# Fitting an antibody to a HicB antitoxin

How can a binder cover a greasy patch that has glutamates in it? The nonpolar side chains invite burial, while the carboxylates need polar partners if they lose their water. This site on a Chloroflexota HicB family antitoxin poses that problem across a helix, a strand and nearby loops.

Target: MVLYQLDYILHEPSEDQAWLYMAEIPDLPGCRAWAESANAVLAELSVVAEQFIISYKERGDQLPAAIAQSLNGQGRISVAV

Starting antibody Fv: VH: QVQLVQSGAEVKKPGASVKVSCKASGYTFTVYFIHWVRQAPGQGLEWIGKIDPDDGKTHFNQKFEDRATLTVDRSTSTVYMELSSLRSEDTAVYYCAKAFSLSLLYWGQGTTVTVSS VL: DIQMTQSPSSLSASVGDRVTITCRTSGNAYSFLAWYQQKPGKAPKLLIYNAVRRADAVPSRFSGSGSGTDYTLTISSLQPEDFATYYCQHTYKQRWTFGGGTKVEIK

Predicted starting complex, target first:
């Protein structure tokens, strides 16, 4: 299993986000989650990110270099694959 | 592994209150909202409200705001729903459920509350 | 609050039929819509979330579609165990709403 440290951006509820929390991982294009609380959205983002990394590996695509084995950064989640 | 276990059936008279418990296990209790949904005999699902176990904040269906109370005991991973000023139309099965992706994936077994004279 | 209209309220179909159930919202639901199955005496079971995503262990004959204000649950080939009541659900501004339900009866 490899641990990935992933930078995320948390967006608080607004009309643009359908009045939900949204979180995304810029280094994994399209990796987003929506939830009704900050705790829930980050937990769900971790699940989505795991699926993105699995999909990259199954297709044989290279992961973006910025996320390979990074262990530093504020606003990060750890995903094991 | 995720499990929601509710307290047993209740029989109440009109005007009384009922308090139903929902004990959660198999996940980090404070991360996800716990919802309450009821179903009267032969009727559809009716959302009552939800509680954030992390800070205790609640949101209700407007119909229940005056009579429903949700509370949490983090030390036992338990949520409580209290409904006051009971009427015969409050006779229903009451479910707790755990939030998942703006939906309800894990449900308690249901608690039958009967309100009769 | 977003109002939800689920139709039909009931239907009868034969094993093997394609069944469709619709849920219409009064305002944009942003595809944040779920479908549940409930059999008598049991808690509801999540089938579809985010309009199109099957929950774990849900048979592939169940599918969701739609966007905006119009959403559909489809059962591609009805089975005897699919006799149940089906509900849609949406959340907006911290408030949740269920559709009125569709009872599916086997002919």
């Amino acid at each position: 299993m490899v641990l990935y440290q992933l930078d995320y951006i948390l967006h608080e509820p607004s009309e643009d986000q359908a009045w939900l929390y949204m979180a995304e991982i810029p280094d994994l294009p399209g990796c987003r989650a929506w939830a009704e609380s900050a705790n829930a959205v980050l937990a769900e983002l971790s699940v989505v990110a795991e699926q993105f990394i699995i999909s990259y590996k199954e297709r044989g695509d290279q992961l973006p270099a910025a996320i390979a084995q990074s262990l530093n950064g504020q606003g990060r989640i750890s995903v094991a694959v | 592994q995720v499990q929601l276990v509710q307290s047993g059936a209740e029989v109440k008279k009109p005007g009384a209150s009922v308090k139903v418990s929902c004990k959660a296990s198999g996940y980090t209790f404070t991360v996800y909202f716990i919802h309450w949904v009821r179903q009267a005999p032969g009727q559809g699902l009716e959302w009552i409200g939800k509680i954030d176990p992390d800070d205790g904040k609640t949101h209700f269906n407007q119909k229940f705001e005056d009579r429903a109370t949700l509370t949490v005991d983090r030390s036992t991973s338990t949520v409580y729903m209290e409904l006051s000023s009971l009427r015969s139309e409050d006779t229903a099965v009451y479910y707790c459920a755990k939030a998942f992706s703006l939906s309800l994936l894990y449900w308690g077994q249901g608690t039958t509350v009967t309100v009769s004279s | 609050d977003i109002q939800m209209t689920q139709s039909p309220s009931s239907l009868s179909a034969s094993v093997g039929d394609r069944v469709t159930i619709t849920c219409r919202t009064s305002g944009n639901a942003y595809s944040f819509l779920a479908w549940y199955q409930q059999k008598p005496g049991k808690a509801p079971k999540l089938l579809i979330y985010n309009a199109v995503r099957r929950a774990d262990a849900v048979p592939s004959r169940f599918s969701g579609s739609g966007s905006g204000t119009d959403y559909t649950l489809t059962i591609s080939s009805l089975q005897p165990e699919d006799f149940a009541t089906y509900y849609c659900q949406h959340t907006y501004k911290q408030r949740w709403t269920f559709g009125g339900g569709t009872k599916v009866e086997i002919k």

All structures and binding outcomes here are computed, not measured. HC and LC mark the binder's heavy and light chains, each numbered sequentially; unmarked residues are the target's. Each trial edits the best design so far, the incumbent, and is compared with it.

## CDR-H3 and its neighbours

Q: Trial 1 is HC Asp52→Asn + HC Phe100→Leu. The old residues only graze Ser37 and Glu44, respectively. Is affinity likely to rise or fall?

A: It is predicted to rise, and both edits carry forward. HC Leu100 rests against Glu44, and HC Ser101 gains a hydrogen bond to that glutamate, while HC Asn52 stays peripheral. Leucine may fit the helix better, but removing a negative charge near an acidic site could also help.

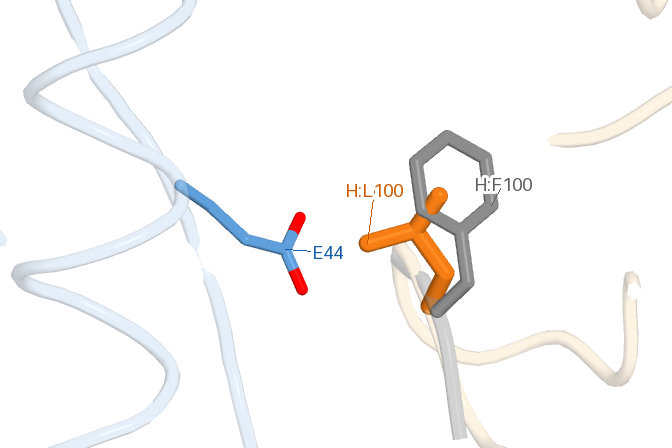
HC Phe100→Leu beside Glu44, with the old side chain gray, the new one orange and target residues blue. Throughout, dashed lines are the polar contacts of just the one model drawn; the text follows the consensus of the predictions, so the two can differ.

Q: Trial 2 is HC Leu102→Ile + LC Tyr30→Phe. The leucine touches Leu20, Ala35 and Glu36, the tyrosine Ala18. Does binding go down?

A: Yes, predicted binding drops. LC Phe30 keeps Ala18 and adds Asp16, but HC Ile102 retains only Leu20, and HC Ser101 trades its hydrogen bonds to Glu44 for one to the Trp34 backbone. Isoleucine's earlier branching may shorten the reach toward the strand.

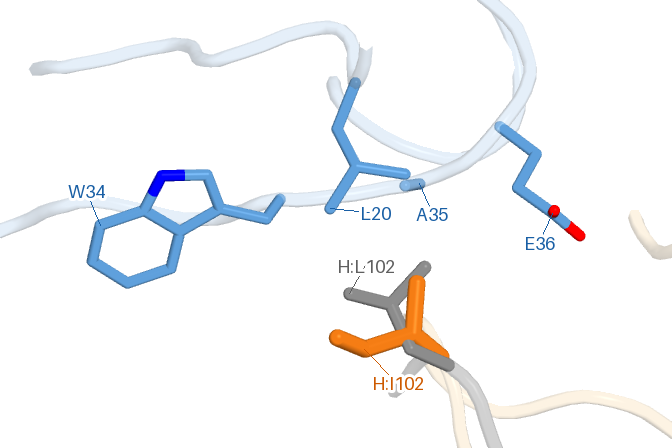
HC Leu102→Ile with Leu20, Trp34, Ala35 and Glu36.

Q: Trial 3 is HC Asn52→Asp + HC Ser101→Lys. The asparagine brushes Ser37; the serine hydrogen-bonds to Glu44 through backbone and side chain. Is this likely to hurt?

A: Yes, it is predicted to hurt. HC Asp52 remains marginal, and HC Lys101 keeps the backbone bond without forming a salt bridge. The lost serine bond or the restored negative charge could be responsible.

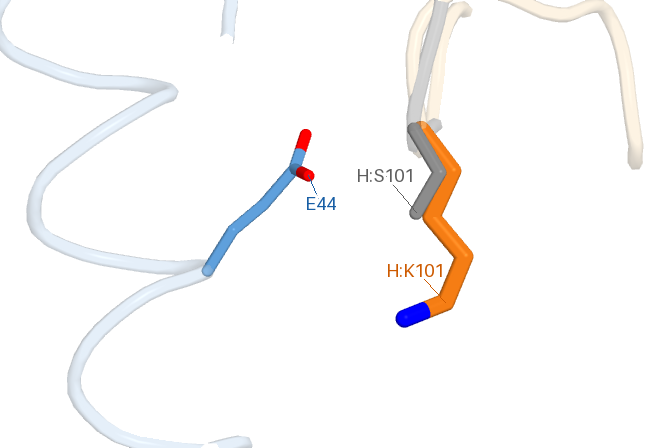
HC Ser101→Lys beside Glu44.

Q: Trial 4 is HC Tyr32→Phe + HC Ser101→Phe. The tyrosine skims Ala40, Ala43 and Glu44; the serine hydrogen-bonds to Glu44. Is the pair tolerated without loss of affinity?

A: Yes, predicted affinity even improves, and this becomes the incumbent. HC Phe32 settles onto Ala40 and Ala43. HC Phe101 keeps the backbone bond and covers Glu44, Val47 and Val48. HC Val31 also meets Asn39 and HC Leu102 reaches Trp34, though LC Gln94 loses its bond to the Glu36 backbone. The two rings probably help by burying the helix's nonpolar face.

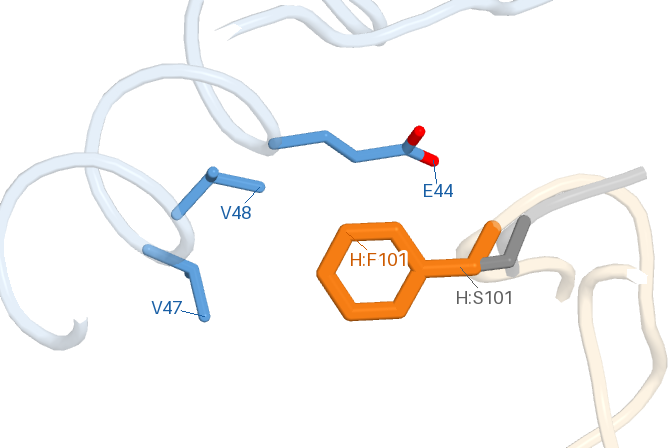
HC Ser101→Phe with Glu44, Val47 and Val48.

## Glu36 and the surrounding rim

Q: Trial 5 is HC Asp54→Ile + LC Trp96→Phe. The aspartate lightly touches Asn39; the tryptophan lies against Glu36 and hydrogen-bonds to it. What happens to binding?

A: Predicted binding weakens greatly, and no reliable complex emerges. Phenylalanine lacks the indole NH, so Glu36 would lose a donor, although the isoleucine may contribute too.

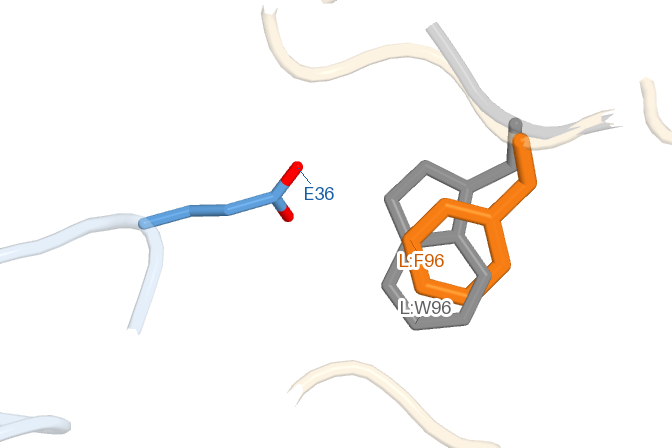
LC Trp96→Phe beside Glu36, overlaid on the incumbent's pose.

Q: Trial 6 is HC Phe33→Glu + LC Phe32→Val. The HC ring covers Glu36, the LC ring Leu20 and Trp34. Is a gain or a loss of affinity likely?

A: A large loss is predicted. The binder shifts, and neither new residue holds a steady contact. Glutamate probably repels Glu36, and valine seems too short to replace the ring.

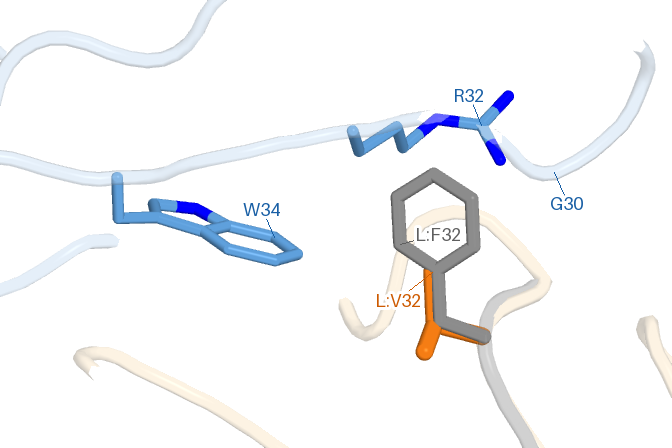
LC Phe32→Val with Gly30, Arg32 and Trp34, the incumbent overlaid on the variant's pose.

Q: Trial 7 is HC Phe101→Asn + LC Trp96→Lys. The phenylalanine covers Glu44, Val47 and Val48; the tryptophan bonds to Glu36. Does binding drop?

A: Yes, steeply in the prediction, with the binder's placement uncertain. Lysine could in principle pair with Glu36, but that seems not to compensate for losing both aromatic surfaces.

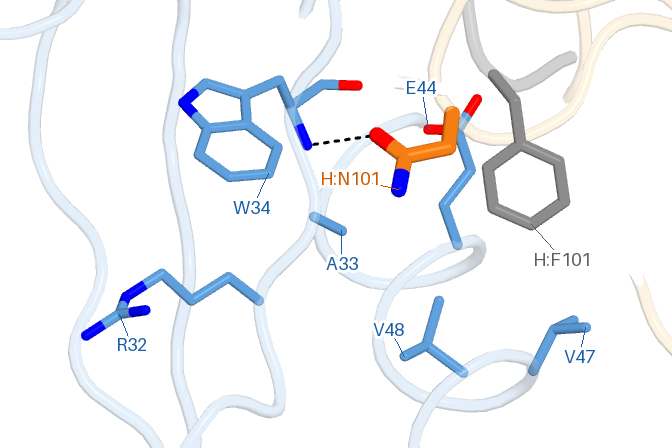
HC Phe101→Asn with Arg32, Ala33, Trp34, Glu44, Val47 and Val48.

Q: Trial 8 is HC Phe32→Ile + HC Phe33→Leu. The first ring sits on Ala40 and Ala43, the second on Glu36. Would this harm the interaction?

A: Yes, severe harm is predicted, and no dependable arrangement is found. Both replacements are hydrophobic, which suggests that ring size or flatness matters at one or both positions.

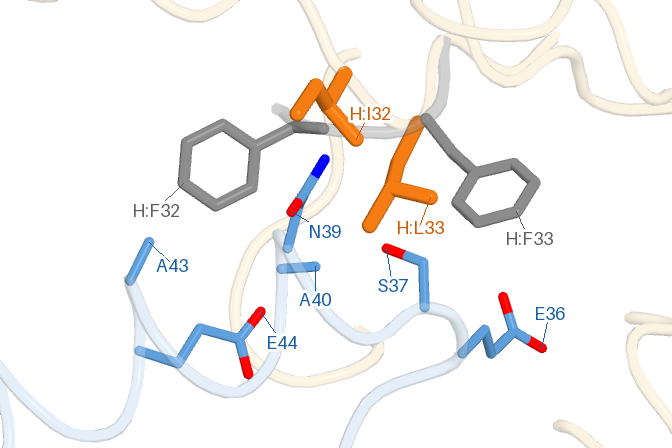
HC Phe32→Ile + HC Phe33→Leu with Glu36, Ser37, Asn39, Ala40, Ala43 and Glu44, overlaid on the incumbent's pose.

Q: Trial 9 is HC Asp54→Arg + LC Tyr30→Gly. The aspartate grazes Asn39, and the tyrosine leans on Ala18. Is affinity preserved?

A: No, predicted affinity falls sharply, and the complex is poorly defined. Glycine removes the cover over Ala18 and may loosen CDR-L1, but these modest contacts do not fully explain so large a loss.

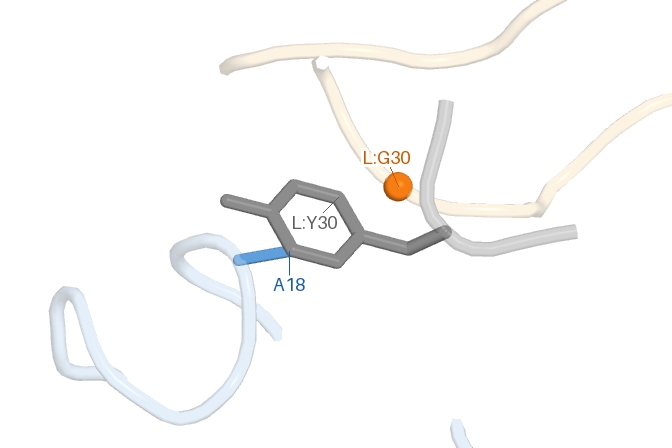
LC Tyr30→Gly beside Ala18, overlaid on the incumbent's pose.

## The helix at Glu44

Q: Trial 10 is HC Leu100→His + HC Phe101→Arg. Both old residues touch Glu44, and the ring also covers Val47 and Val48. What does this do to binding?

A: It weakens predicted binding. HC Arg101 keeps the backbone bond and forms a salt bridge with Glu44 but leaves the valines, while HC His100 makes only glancing contact. The ion pair apparently does not repay the lost packing.

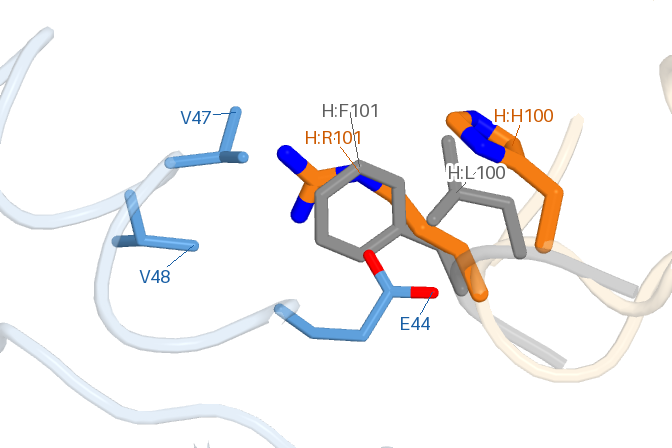
HC Leu100→His + HC Phe101→Arg with Glu44, Val47 and Val48.

Q: Trial 11 is HC Phe101→His + LC Thr91→His. The phenylalanine spans Glu44 and the valines; the threonine hydrogen-bonds to Glu36. Is affinity likely to be gained or lost?

A: Much is predicted to be lost. The pose moves, and HC His101 adds a hydrogen bond to Glu44 but gives up the valines. LC His91 merely brushes Leu20 and Glu36, and HC Leu102 leaves Glu36. Histidine may be too bulky for the threonine's place.

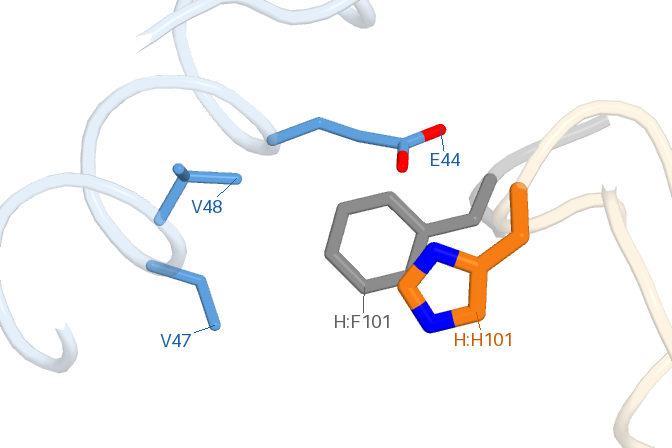
HC Phe101→His with Glu44, Val47 and Val48.

Q: Trial 12 is HC Val31→Thr + HC Phe101→Trp. The valine touches Asn39, the phenylalanine Glu44, Val47 and Val48. Does binding decline?

A: Yes, predicted binding declines steeply, with no trustworthy docking. The larger indole may crowd the helix, though the more polar threonine cannot be cleared.

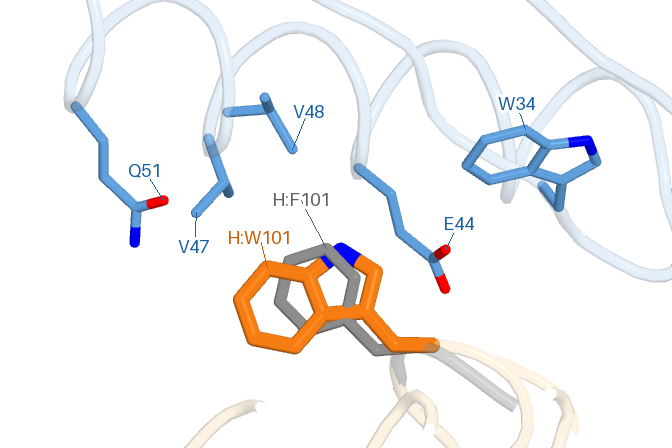
HC Phe101→Trp with Trp34, Glu44, Val47, Val48 and Gln51, overlaid on the incumbent's pose.

## The strand and adjoining loops

Q: Trial 13 is HC Phe101→Leu + HC Leu102→Gly. The ring lies on the helix; the leucine touches Leu20, Trp34, Ala35 and Glu36. Is this likely to hurt?

A: Yes, badly in the prediction, and the binder finds no convincing position. Glycine would leave a hollow over the strand, so this says little about leucine at HC 101 alone.

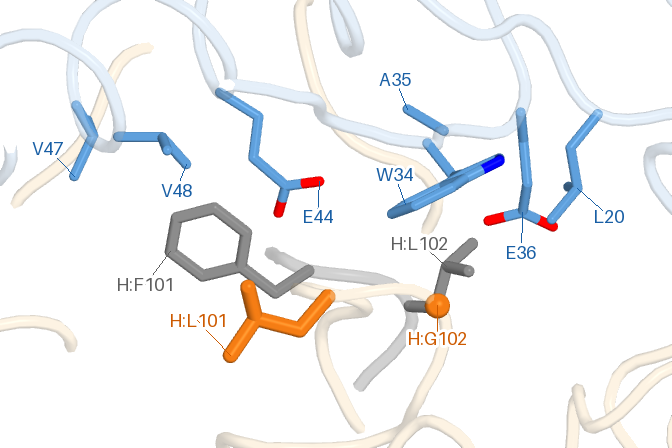
HC Phe101→Leu + HC Leu102→Gly with Leu20, Trp34, Ala35, Glu36, Glu44, Val47 and Val48.

Q: Trial 14 is LC Phe32→Leu + LC Lys93→Ser. The ring contacts Leu20 and Trp34, and the lysine lies along Trp19. Is this tolerated without loss?

A: No, predicted affinity falls. LC Leu32 keeps only Leu20, and LC Ser93 has no lasting contact. Both probably lack the reach to cover the target's tryptophans.

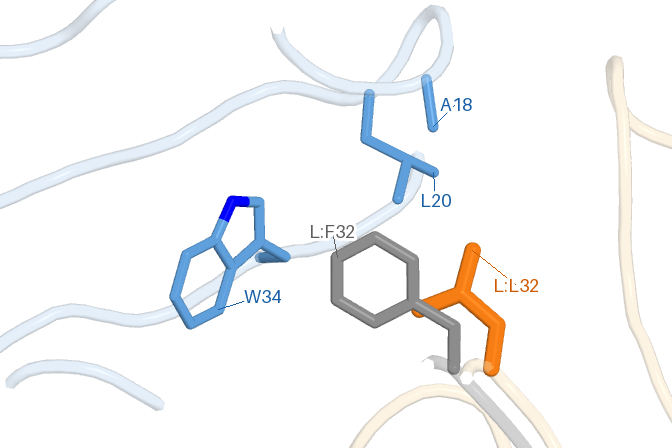
LC Phe32→Leu with Ala18, Leu20 and Trp34.

Q: Trial 15 is HC Phe33→Arg + HC Leu102→Val. Both old residues touch Glu36, and the leucine also meets Leu20, Trp34 and Ala35. How does binding respond?

A: It is predicted to weaken greatly, leaving the pose unresolved. Valine may underfill the leucine's space, and arginine could crowd HC Lys50, which already pairs with Glu36.

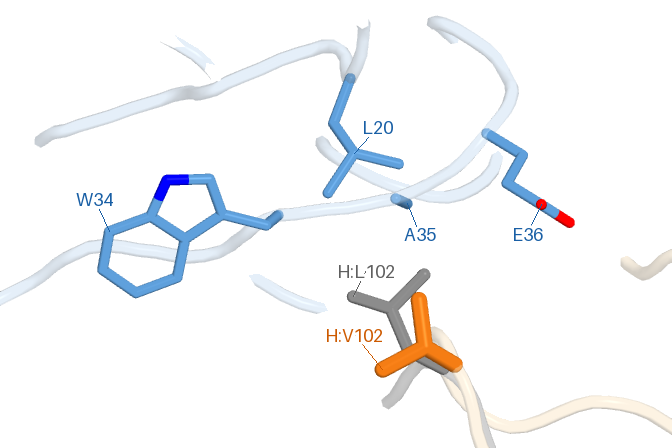
HC Leu102→Val with Leu20, Trp34, Ala35 and Glu36, overlaid on the incumbent's pose.

Q: Trial 16 is HC Leu100→Thr + LC Trp96→Gly. The leucine rests on Glu44; the tryptophan covers and bonds to Glu36. Should affinity rise or fall?

A: A large fall is predicted. HC Thr100 still meets Glu44, but LC Gly96 makes no stable contact, and HC Leu102 slips off Glu36 as peripheral contacts rearrange. The missing indole is the likelier cause.

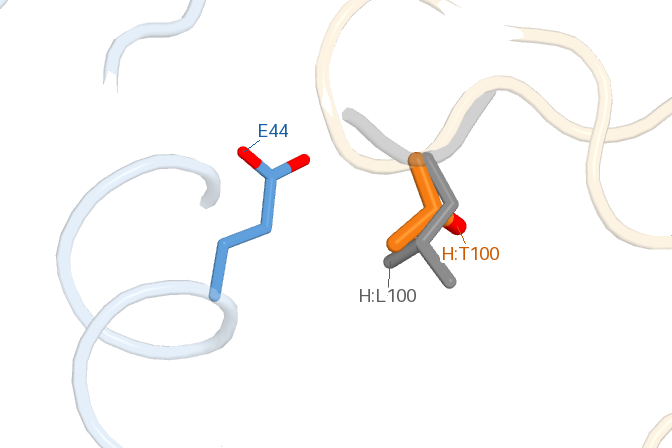
HC Leu100→Thr beside Glu44.

## What this target wants

The best design comes from trial 4 and carries HC Tyr32→Phe + HC Asp52→Asn + HC Phe100→Leu + HC Ser101→Phe. It is predicted to bind far better than the start, with moderate confidence in its interface.

Final design: VH: QVQLVQSGAEVKKPGASVKVSCKASGYTFTVFFIHWVRQAPGQGLEWIGKINPDDGKTHFNQKFEDRATLTVDRSTSTVYMELSSLRSEDTAVYYCAKALFLSLLYWGQGTTVTVSS VL: DIQMTQSPSSLSASVGDRVTITCRTSGNAYSFLAWYQQKPGKAPKLLIYNAVRRADAVPSRFSGSGSGTDYTLTISSLQPEDFATYYCQHTYKQRWTFGGGTKVEIK

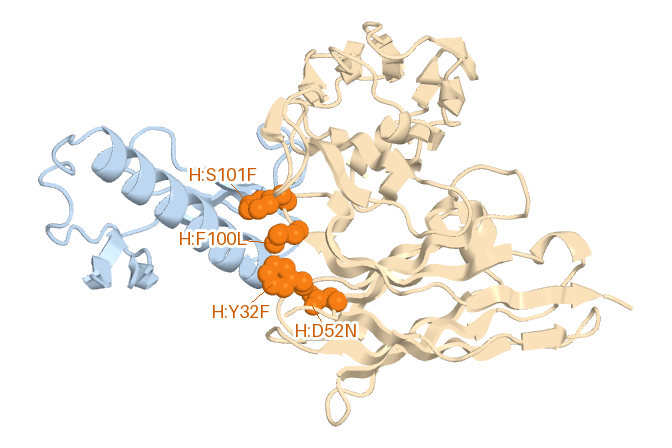
The final complex, target pale blue and binder pale orange, with side chains that differ from the start as orange spheres.

Because edits came in pairs, individual preferences are inferences. On the helix, the predictions favor nonpolar cover: phenylalanine at HC 32 over Ala40 and Ala43, leucine at HC 100 against Glu44, and phenylalanine at HC 101 over Val47 and Val48, with its backbone bonded to Glu44.

At Glu36 they favor polar partners among aromatic rings: a salt bridge from HC Lys50, hydrogen bonds from LC Thr91 and LC Trp96, and cover from HC Phe33. Across Leu20 and Trp34 they favor the full reach of HC Leu102 and LC Phe32, with LC Tyr30 on Ala18 and LC Lys93 along Trp19.

They disfavor shrinking these side chains, replacing LC Trp96, putting a charge at HC 33, or giving up the valine contacts for extra polar bonds to Glu44.